Student: The target is the DUF3263 domain-containing protein from Mycobacteriales.

Target sequence: MRDTVPNNLDQAILTFGQAWWRYGGGSDEDIYVEFGMSARSYFERLRALLDGQAGASLDEQTRGQMHAICLRRLH

Starting minibinder sequence: MVYSEEEVAELYKEAEEAAKEFFEKYYDENDSKEEQARKLLEFVRKKGAKSDDDEIHFALFIIKYRVRQGKNISITKMYKIFKKVLEEQ

Here is the predicted structure of the unmutated complex.
């Protein structure tokens, strides 16, 4: 149970972002269906993950693009 | 590099027609998820997808059609399976 550093939800949030950043990051409805959360909550969590250790494993271009999507969707 | 909302809607409309054909003609619920993914990627390739990335995303739009019909399918899981299948080719 406590033997994994990355949260399963955190991994899913990152993977969803990788799948959809070129397409606007995911619709509000798709995010709710996938995670049961608002788009605002999703992008706040994604941004935090991208700024932390979980985001360090992404190539720089992908991480930067996903971060830009978060900023756009949160403003 | 990032598609507009209007462009995404157009891509989904194209995928909706393709999805109706795929799920009527080629989908087999008894196939494993990996076999279902392989069949879908082959179908998408026949529709003119030009790169592995284009194939995956068109396939995800087809899955999105299914999710919108109320099927319980994880887009995240399917994305990982598509990536795995393409790496094995």
């Amino acid at each position: 149970m406590r033997d994994t550093v990355p949260n399963n939800l955190d991994q899913a949030i990152l993977t969803f972002g990788q799948a959809w950043w070129r397409y606007g990051g995911g619709s509000d409805e798709d995010i709710y269906v996938e995670f049961g959360m608002s788009a605002r909550s999703y992008f706040e969590r994604l941004r935090a993950l991208l700024d932390g250790q979980a985001g360090a494993s992404l190539d720089e271009q992908t991480r930067g693009q996903m971060h830009a999507i978060c900023l756009r969707r949160l403003h | 590099m990032v598609y507009s909302e209007e462009e995404v809607a157009e891509l989904y409309k194209e995928a909706e027609e393709a999805a109706k054909e795929f799920f009527e003609k080629y989908y087999d619920e008894n196939d494993s998820k990996e076999e279902q993914a392989r069949k879908l990627l082959e179908f998408v390739r026949k529709k003119g997808a030009k790169s592995d990335d284009d194939e995956i995303h068109f396939a995800l739009f087809i899955i999105k059609y299914r999710v919108r019909q109320g099927k319980n399918i994880s887009i995240t899981k399917m994305y990982k399976i598509f990536k795995k299948v393409l790496e094995e080719q």

Tutor: Every structure and change in binding described here is predicted, not measured.

Student: Does the first trial, mutating the binder with p.His57Met, p.Leu60Met, p.Arg68Tyr and p.Ile75Asn, carry any binding penalty?

Tutor: Yes, a predicted penalty. Originally, binder His57 hydrogen-bonds to the backbone of target Ala19, while binder Leu60 and Ile75 rest against target Trp20. The variant cannot be placed reliably, so its contacts offer no explanation.

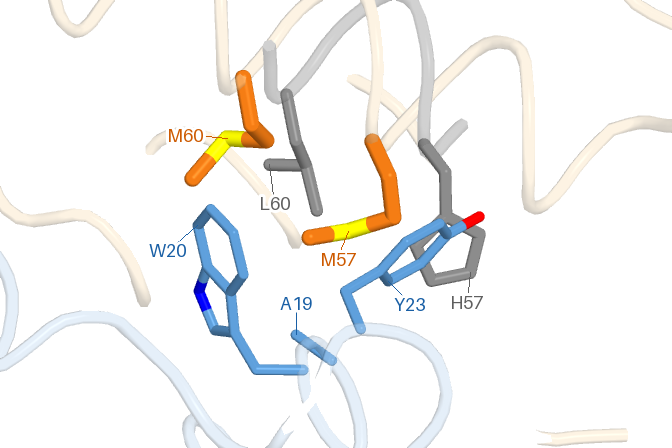
Mutations p.His57Met and p.Leu60Met near target Ala19, Trp20 and Tyr23, with old side chains gray, new ones orange and target residues blue. In every panel, a dashed line is a polar contact in that particular model; some don't hold up in repeat predictions, and the text doesn't count them.

Student: In what direction, if any, would p.Met1Tyr, p.Tyr3Ala, p.Leu60Trp and p.Ile73Asn move binding?

Tutor: Downward, by prediction. Binder Tyr3 normally pairs its backbone with that of target Arg22 and leans on target Tyr23. Alanine may sacrifice that packing and tryptophan may crowd target Trp20, but the new arrangement is uncertain.

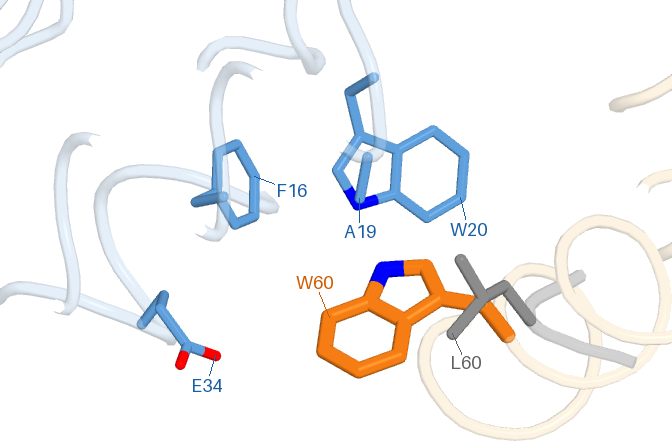
Mutation p.Leu60Trp near target Phe16, Ala19 and Trp20.

Student: Assume p.Val8Leu and p.Ile73Thr are introduced. Is binding predicted to drop?

Tutor: Yes, it is predicted to drop. Val8, in the binder's first helix, meets target Tyr23, and binder Ile73 only grazes target Glu34. With no dependable structure for the variant, the cause stays open.

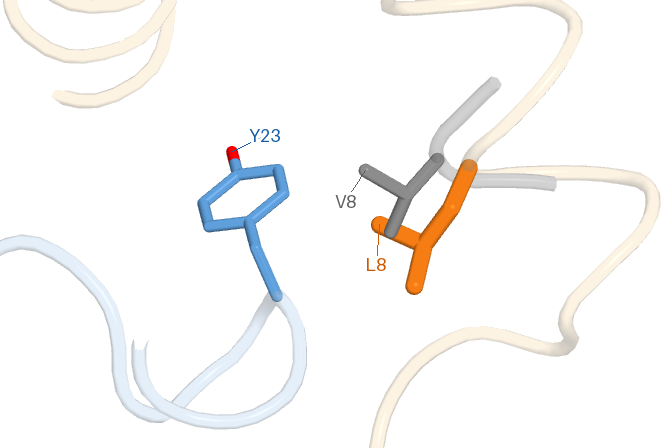
Mutation p.Val8Leu beside target Tyr23.

Student: True or false: p.His57Asn, p.Lys64Arg, p.Ile75Val and p.Tyr79Arg make a weaker binder.

Tutor: True, the modelled binding weakens. Tyr79, in the binder's fourth helix, covers target Thr15, Gln18 and Ala19. Removing its ring while shortening binder Ile75 may thin the packing, though the new contacts are unresolved.

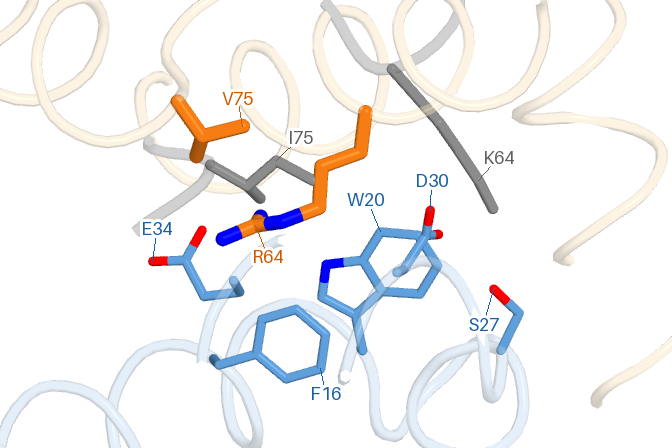
Mutations p.Lys64Arg and p.Ile75Val near target Trp20, Asp30 and Glu34.

Student: What's the binding verdict on p.Met1Tyr, p.Leu60Tyr, p.Lys64Arg and p.Val67Lys?

Tutor: Indifferent: no real predicted change, so the starting sequence remains the best design so far. Binder Tyr1 gains a backbone hydrogen bond with target Arg22, binder Lys67 reaches target Val33, and binder Arg64 preserves the salt bridge to target Asp30. However, binder Ser74 loses its hydrogen bond to target Glu34 and binder Ile75 leaves target Trp20, so gains and losses may cancel.

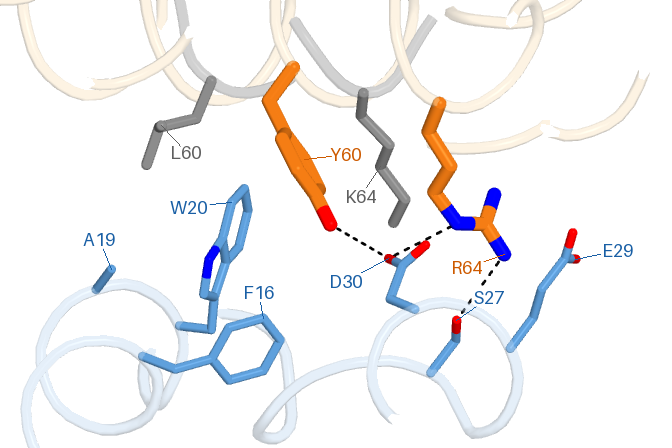
Mutations p.Lys64Arg and p.Leu60Tyr near target Trp20 and Asp30.

Student: Compared with the best design so far, does the version with p.Val2Ile and p.Lys64Arg have improved binding?

Tutor: Yes, predicted binding improves greatly, and both mutations carry forward. Binder Ile2 meets target Trp21, Arg22 and Ile69 as valine does, with more nonpolar surface to offer. In the binder's third helix, Arg64 keeps the salt bridge to target Asp30 and now lies against target Trp20, while binder Arg68 also pairs with that aspartate. Arginine's flat, charged end suits an acid beside an aromatic ring, but this trial isolates neither mutation.

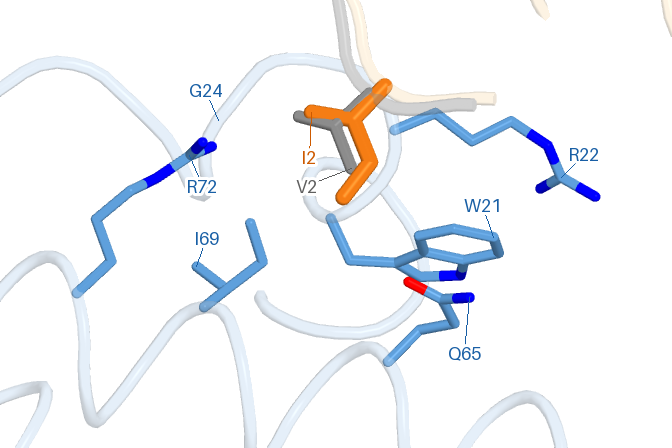
Mutation p.Val2Ile near target Trp21, Arg22 and Ile69.

Student: Any binding penalty from p.Tyr3Lys, p.Tyr12Gln, p.Phe61Leu and p.Arg68Gly?

Tutor: Yes, a heavy one is predicted. Binder Gly68 cannot keep the salt bridge to target Asp30. Binder Lys3 and Leu61 retain their predecessors' partners, including target Tyr23, but may cover them less well without aromatic rings.

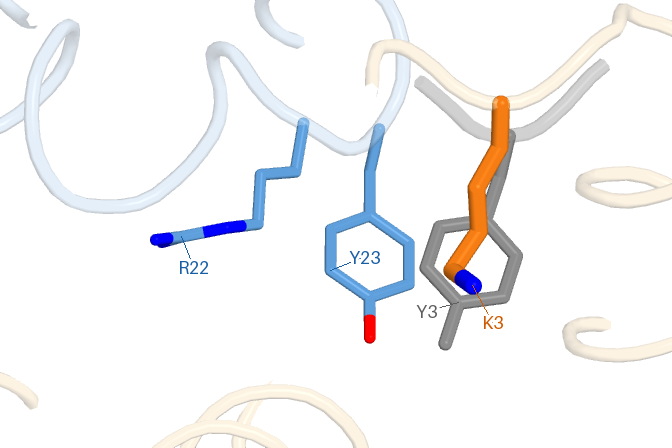
Mutation p.Tyr3Lys beside target Arg22 and Tyr23.

Student: Which way, if any, would p.Ser74Ala and p.Ile75Met move binding?

Tutor: Sharply downward, as computed. Binder Ala74 lacks the hydroxyl that bonds to target Glu34. Binder Met75 keeps its backbone bond to that glutamate but lies against target Asp30 instead of Phe16, probably a poorer match for a nonpolar side chain.

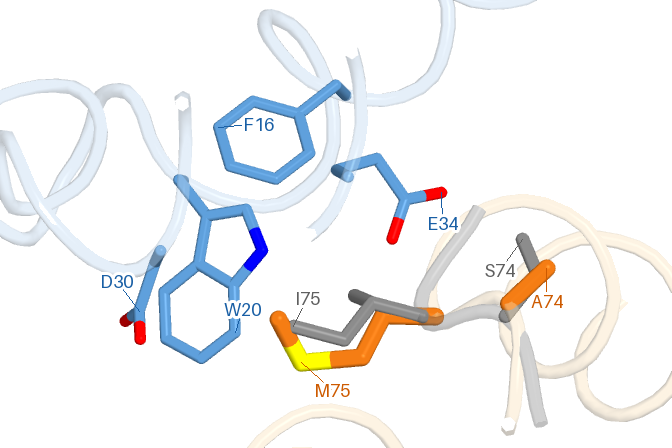
Mutations p.Ile75Met and p.Ser74Ala near target Phe16, Asp30 and Glu34.

Student: Suppose the next trial introduces p.His57Met and p.Leu60Val. Is binding predicted to drop?

Tutor: Yes, a drop is expected. Binder Met57 still touches target Tyr23 but loses the hydrogen bond histidine makes to it in the best design so far. Binder Leu60 spans target Ala19, Trp20 and Tyr23, whereas the shorter valine reaches only Trp20.

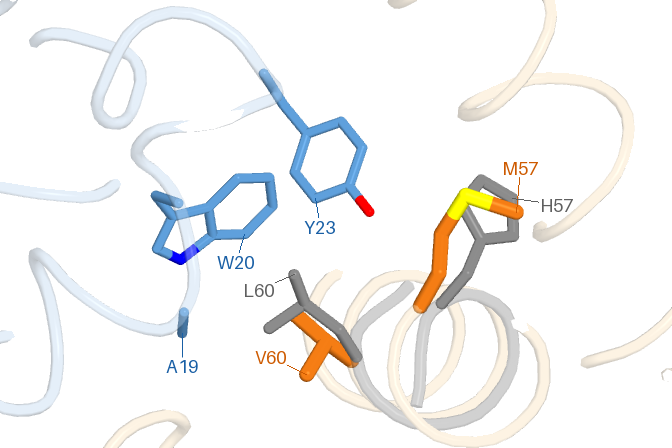
Mutations p.Leu60Val and p.His57Met near target Ala19, Trp20 and Tyr23.

Student: True or false: p.Tyr12Phe and p.Thr76Phe weaken binding.

Tutor: True, it is predicted to be much weaker. Binder Phe12 gains contact with target Trp20, but binder Phe76, though still against target Ala12 and Thr15, loses both backbone and side-chain hydrogen bonds to target Glu34. The ring may be too bulky to let the backbone approach.

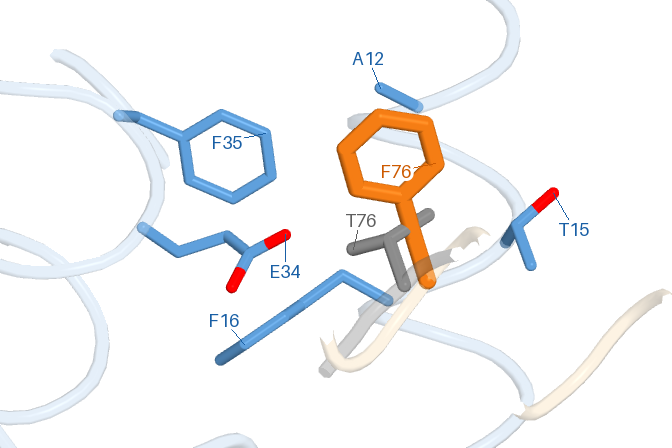
Mutation p.Thr76Phe near target Ala12, Thr15 and Glu34.

Student: What's the verdict on p.Leu60Val with p.Ile75Arg?

Tutor: Unfavorable: far weaker predicted binding. No trustworthy complex emerges, so I can only infer that shortening binder Leu60 costs packing, and that a charge poorly replaces binder Ile75 against target Phe16.

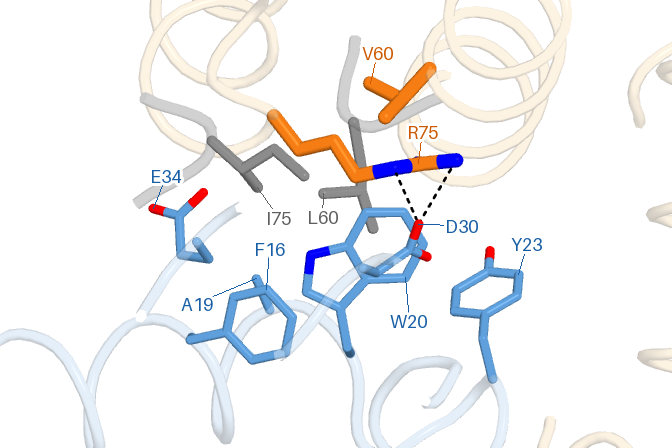
Mutations p.Ile75Arg and p.Leu60Val near target Phe16, Trp20 and Glu34.

Student: Against the best design so far, do p.Met1Tyr, p.Ile2Arg, p.Phe61Met and p.Arg68Tyr improve binding?

Tutor: No, computed binding declines steeply. The binder gives up Ile2's nonpolar branch at target Trp21, Phe61's ring at target Trp20 and Tyr23, and Arg68's charge at target Asp30. Any could matter, since the variant's placement is uncertain.

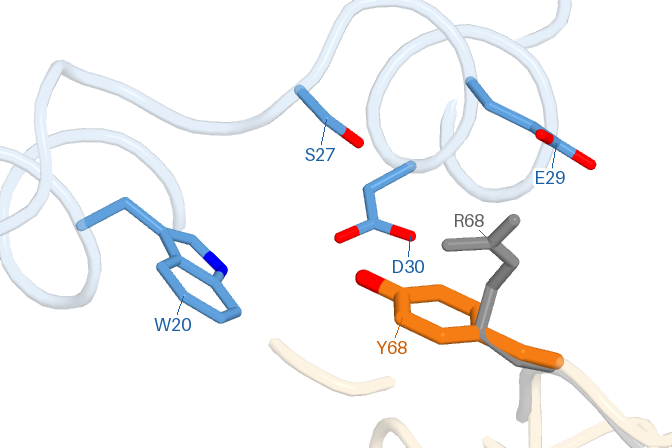
Mutation p.Arg68Tyr, overlaid on the earlier design's pose, near target Ser27, Glu29 and Asp30.

Student: Is there a binding penalty from p.Ser74Lys and p.Ile75Asn?

Tutor: Yes, a large predicted one. Both positions let go of the target, losing their hydrogen bonds to its Glu34 and the packing against its Phe16. The binder shifts, and new hydrogen bonds from its Asp53 and Asp54 to target Tyr23 apparently cannot compensate.

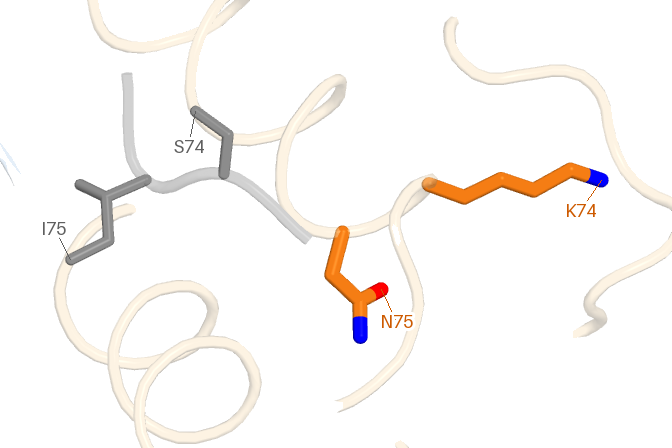
Mutations p.Ile75Asn and p.Ser74Lys, with the old binder overlaid on the new pose and no target residue close enough to draw.

Student: Where, if anywhere, would p.Ile2Val, p.Tyr3Lys, p.Val8Leu and p.Tyr12Arg take binding?

Tutor: Far downward, by prediction. Binder Ile2, Tyr3 and Val8 together hold the target loop from Trp21 to Tyr23. Changing them all may spoil that fit, though no reliable structure shows how.

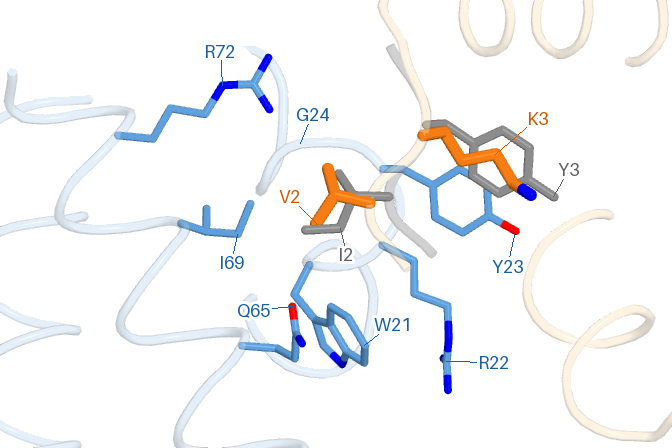
Mutations p.Ile2Val and p.Tyr3Lys near target Trp21, Arg22 and Tyr23.

Student: Assume p.Val8Trp, p.Phe61Tyr, p.Ile75Arg and p.Thr76Lys are introduced. Is binding expected to fall?

Tutor: Yes, it is expected to fall a long way. Binder Ile75 and Thr76 sit against target Phe16 and Ala12 respectively, where long, charged side chains probably fit badly. The variant's own contacts cannot be established.

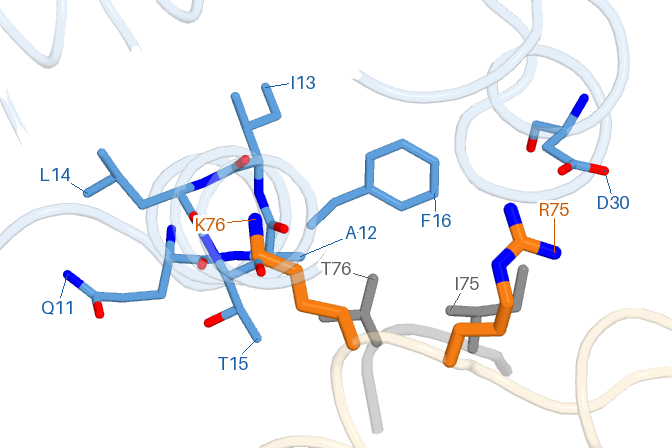
Mutations p.Thr76Lys and p.Ile75Arg, overlaid on the earlier design's pose, near target Ala12, Thr15 and Phe16.

Student: True or false: p.Tyr12Arg, p.Ala15Gly, p.Thr76Val and p.Lys80Leu make a weaker binder.

Tutor: False, it is predicted to be stronger, and all four carry forward. Binder Val76, similar in size to threonine, gives up the side-chain hydrogen bond to target Glu34 but keeps the backbone one and adds contact with target Phe16. Binder Leu80 settles against target Thr15, which lysine only brushes. Binder Arg12 and Gly15 make little or no contact.

Elsewhere, binder Arg64 gains a hydrogen bond to target Ser27, while binder Arg68 loses its salt bridge. Better nonpolar packing is a plausible explanation, but no single mutation can take the credit.

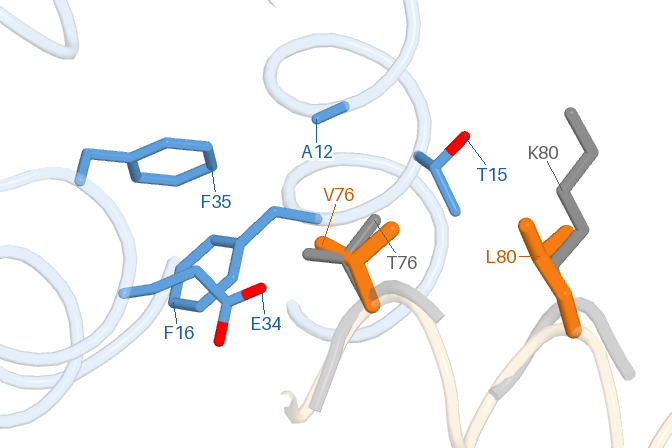
Mutations p.Thr76Val and p.Lys80Leu near target Thr15, Phe16 and Glu34.

Student: What's the binding verdict on p.Val8Ile, p.Lys50Leu, p.His57Glu and p.Tyr79Leu?

Tutor: Unfavorable: much weaker modelled binding. Binder His57 bonds to the backbone of target Ala19, and glutamate could not donate a hydrogen in its place. Binder Tyr79's ring also disappears from target Thr15 and Ala19. Both explanations are tentative, as the new geometry is unclear.

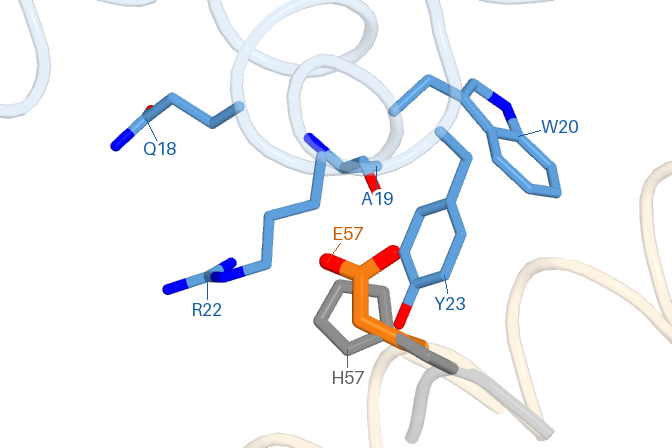
Mutation p.His57Glu, overlaid on the earlier design's pose, near target Ala19 and Tyr23.

Student: Compared with the best design so far, is binding improved by p.Ile2Val, p.Phe61Leu, p.Asn72Pro and p.Tyr79Leu?

Tutor: No, predicted binding declines. Binder Val2 no longer reaches target Ile69, and binder Leu79 leaves target Thr15 and only skims Ala19. The hydrogen bonds from binder His57 and Arg64 also go, suggesting that smaller side chains loosen the wider fit.

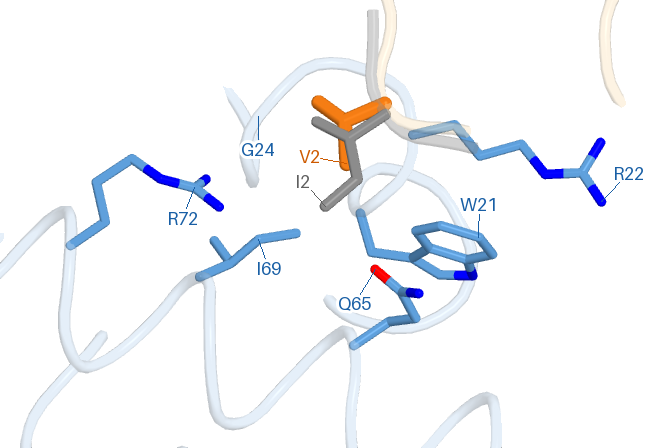
Mutation p.Ile2Val near target Trp21 and Ile69.

Student: Any binding penalty from p.Met1Phe, p.Ile2Tyr, p.Leu11Ile and p.Ile75Glu?

Tutor: Yes, a severe one is computed. Binder Glu75 hydrogen-bonds to target Trp20 but loses target Phe16 and puts a negative charge near target Glu34, probably causing repulsion. Binder Tyr2 trades target Trp21 and Ile69 for Arg22, and binder Ile11 scarcely reaches target Tyr23.

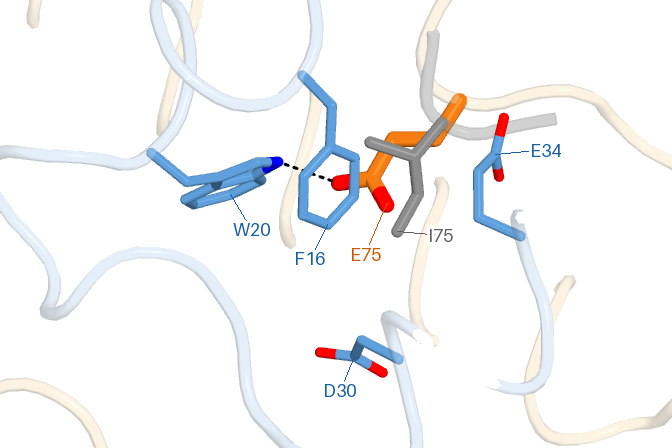
Mutation p.Ile75Glu near target Phe16, Trp20 and Glu34.

Student: Which design is best overall?

Tutor: The one with p.Val2Ile, p.Tyr12Arg, p.Ala15Gly, p.Lys64Arg, p.Thr76Val and p.Lys80Leu. It is predicted to bind far better than the start, with a confidently modelled interface.

Final sequence: MIYSEEEVAELRKEGEEAAKEFFEKYYDENDSKEEQARKLLEFVRKKGAKSDDDEIHFALFIIRYRVRQGKNISIVKMYLIFKKVLEEQ

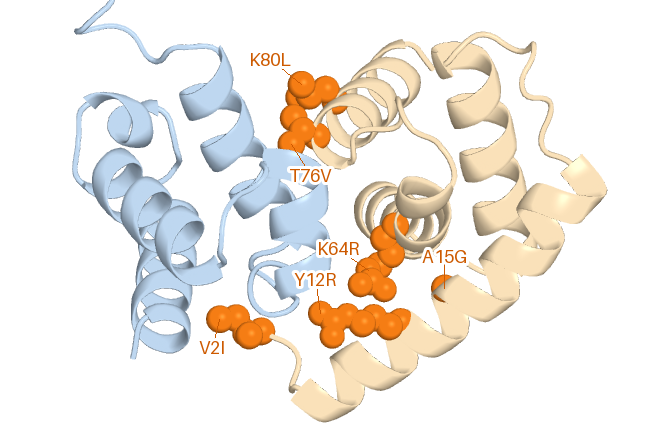
The whole final complex, with the target pale blue, the binder pale orange and side chains that differ from the start as orange spheres.

Student: What does this target want from a binder?

Tutor: The predictions favor close packing around the target's stretch from Trp20 to Tyr23. The binder supplies aliphatic Ile2, Val8, Leu11 and Leu60 and aromatic Tyr3 and Phe61. Polar contacts frame them: binder Asp53 pairs with target Arg22, binder His57 with the backbone of target Ala19, and binder Arg64 with target Ser27 and Asp30.

They also favor holding target Glu34 through the binder's Ser74 hydroxyl and the backbone of its Ile75 and Val76. Those branched, nonpolar side chains cover target Phe16, while binder Tyr79 and Leu80 cover target Thr15.

They argue against polar or charged replacements at binder position 75, bulk at 76, smaller residues at 2 and 60, and losing the rings at 3, 57, 61 and 79. Because every trial combines mutations, these preferences remain inferences.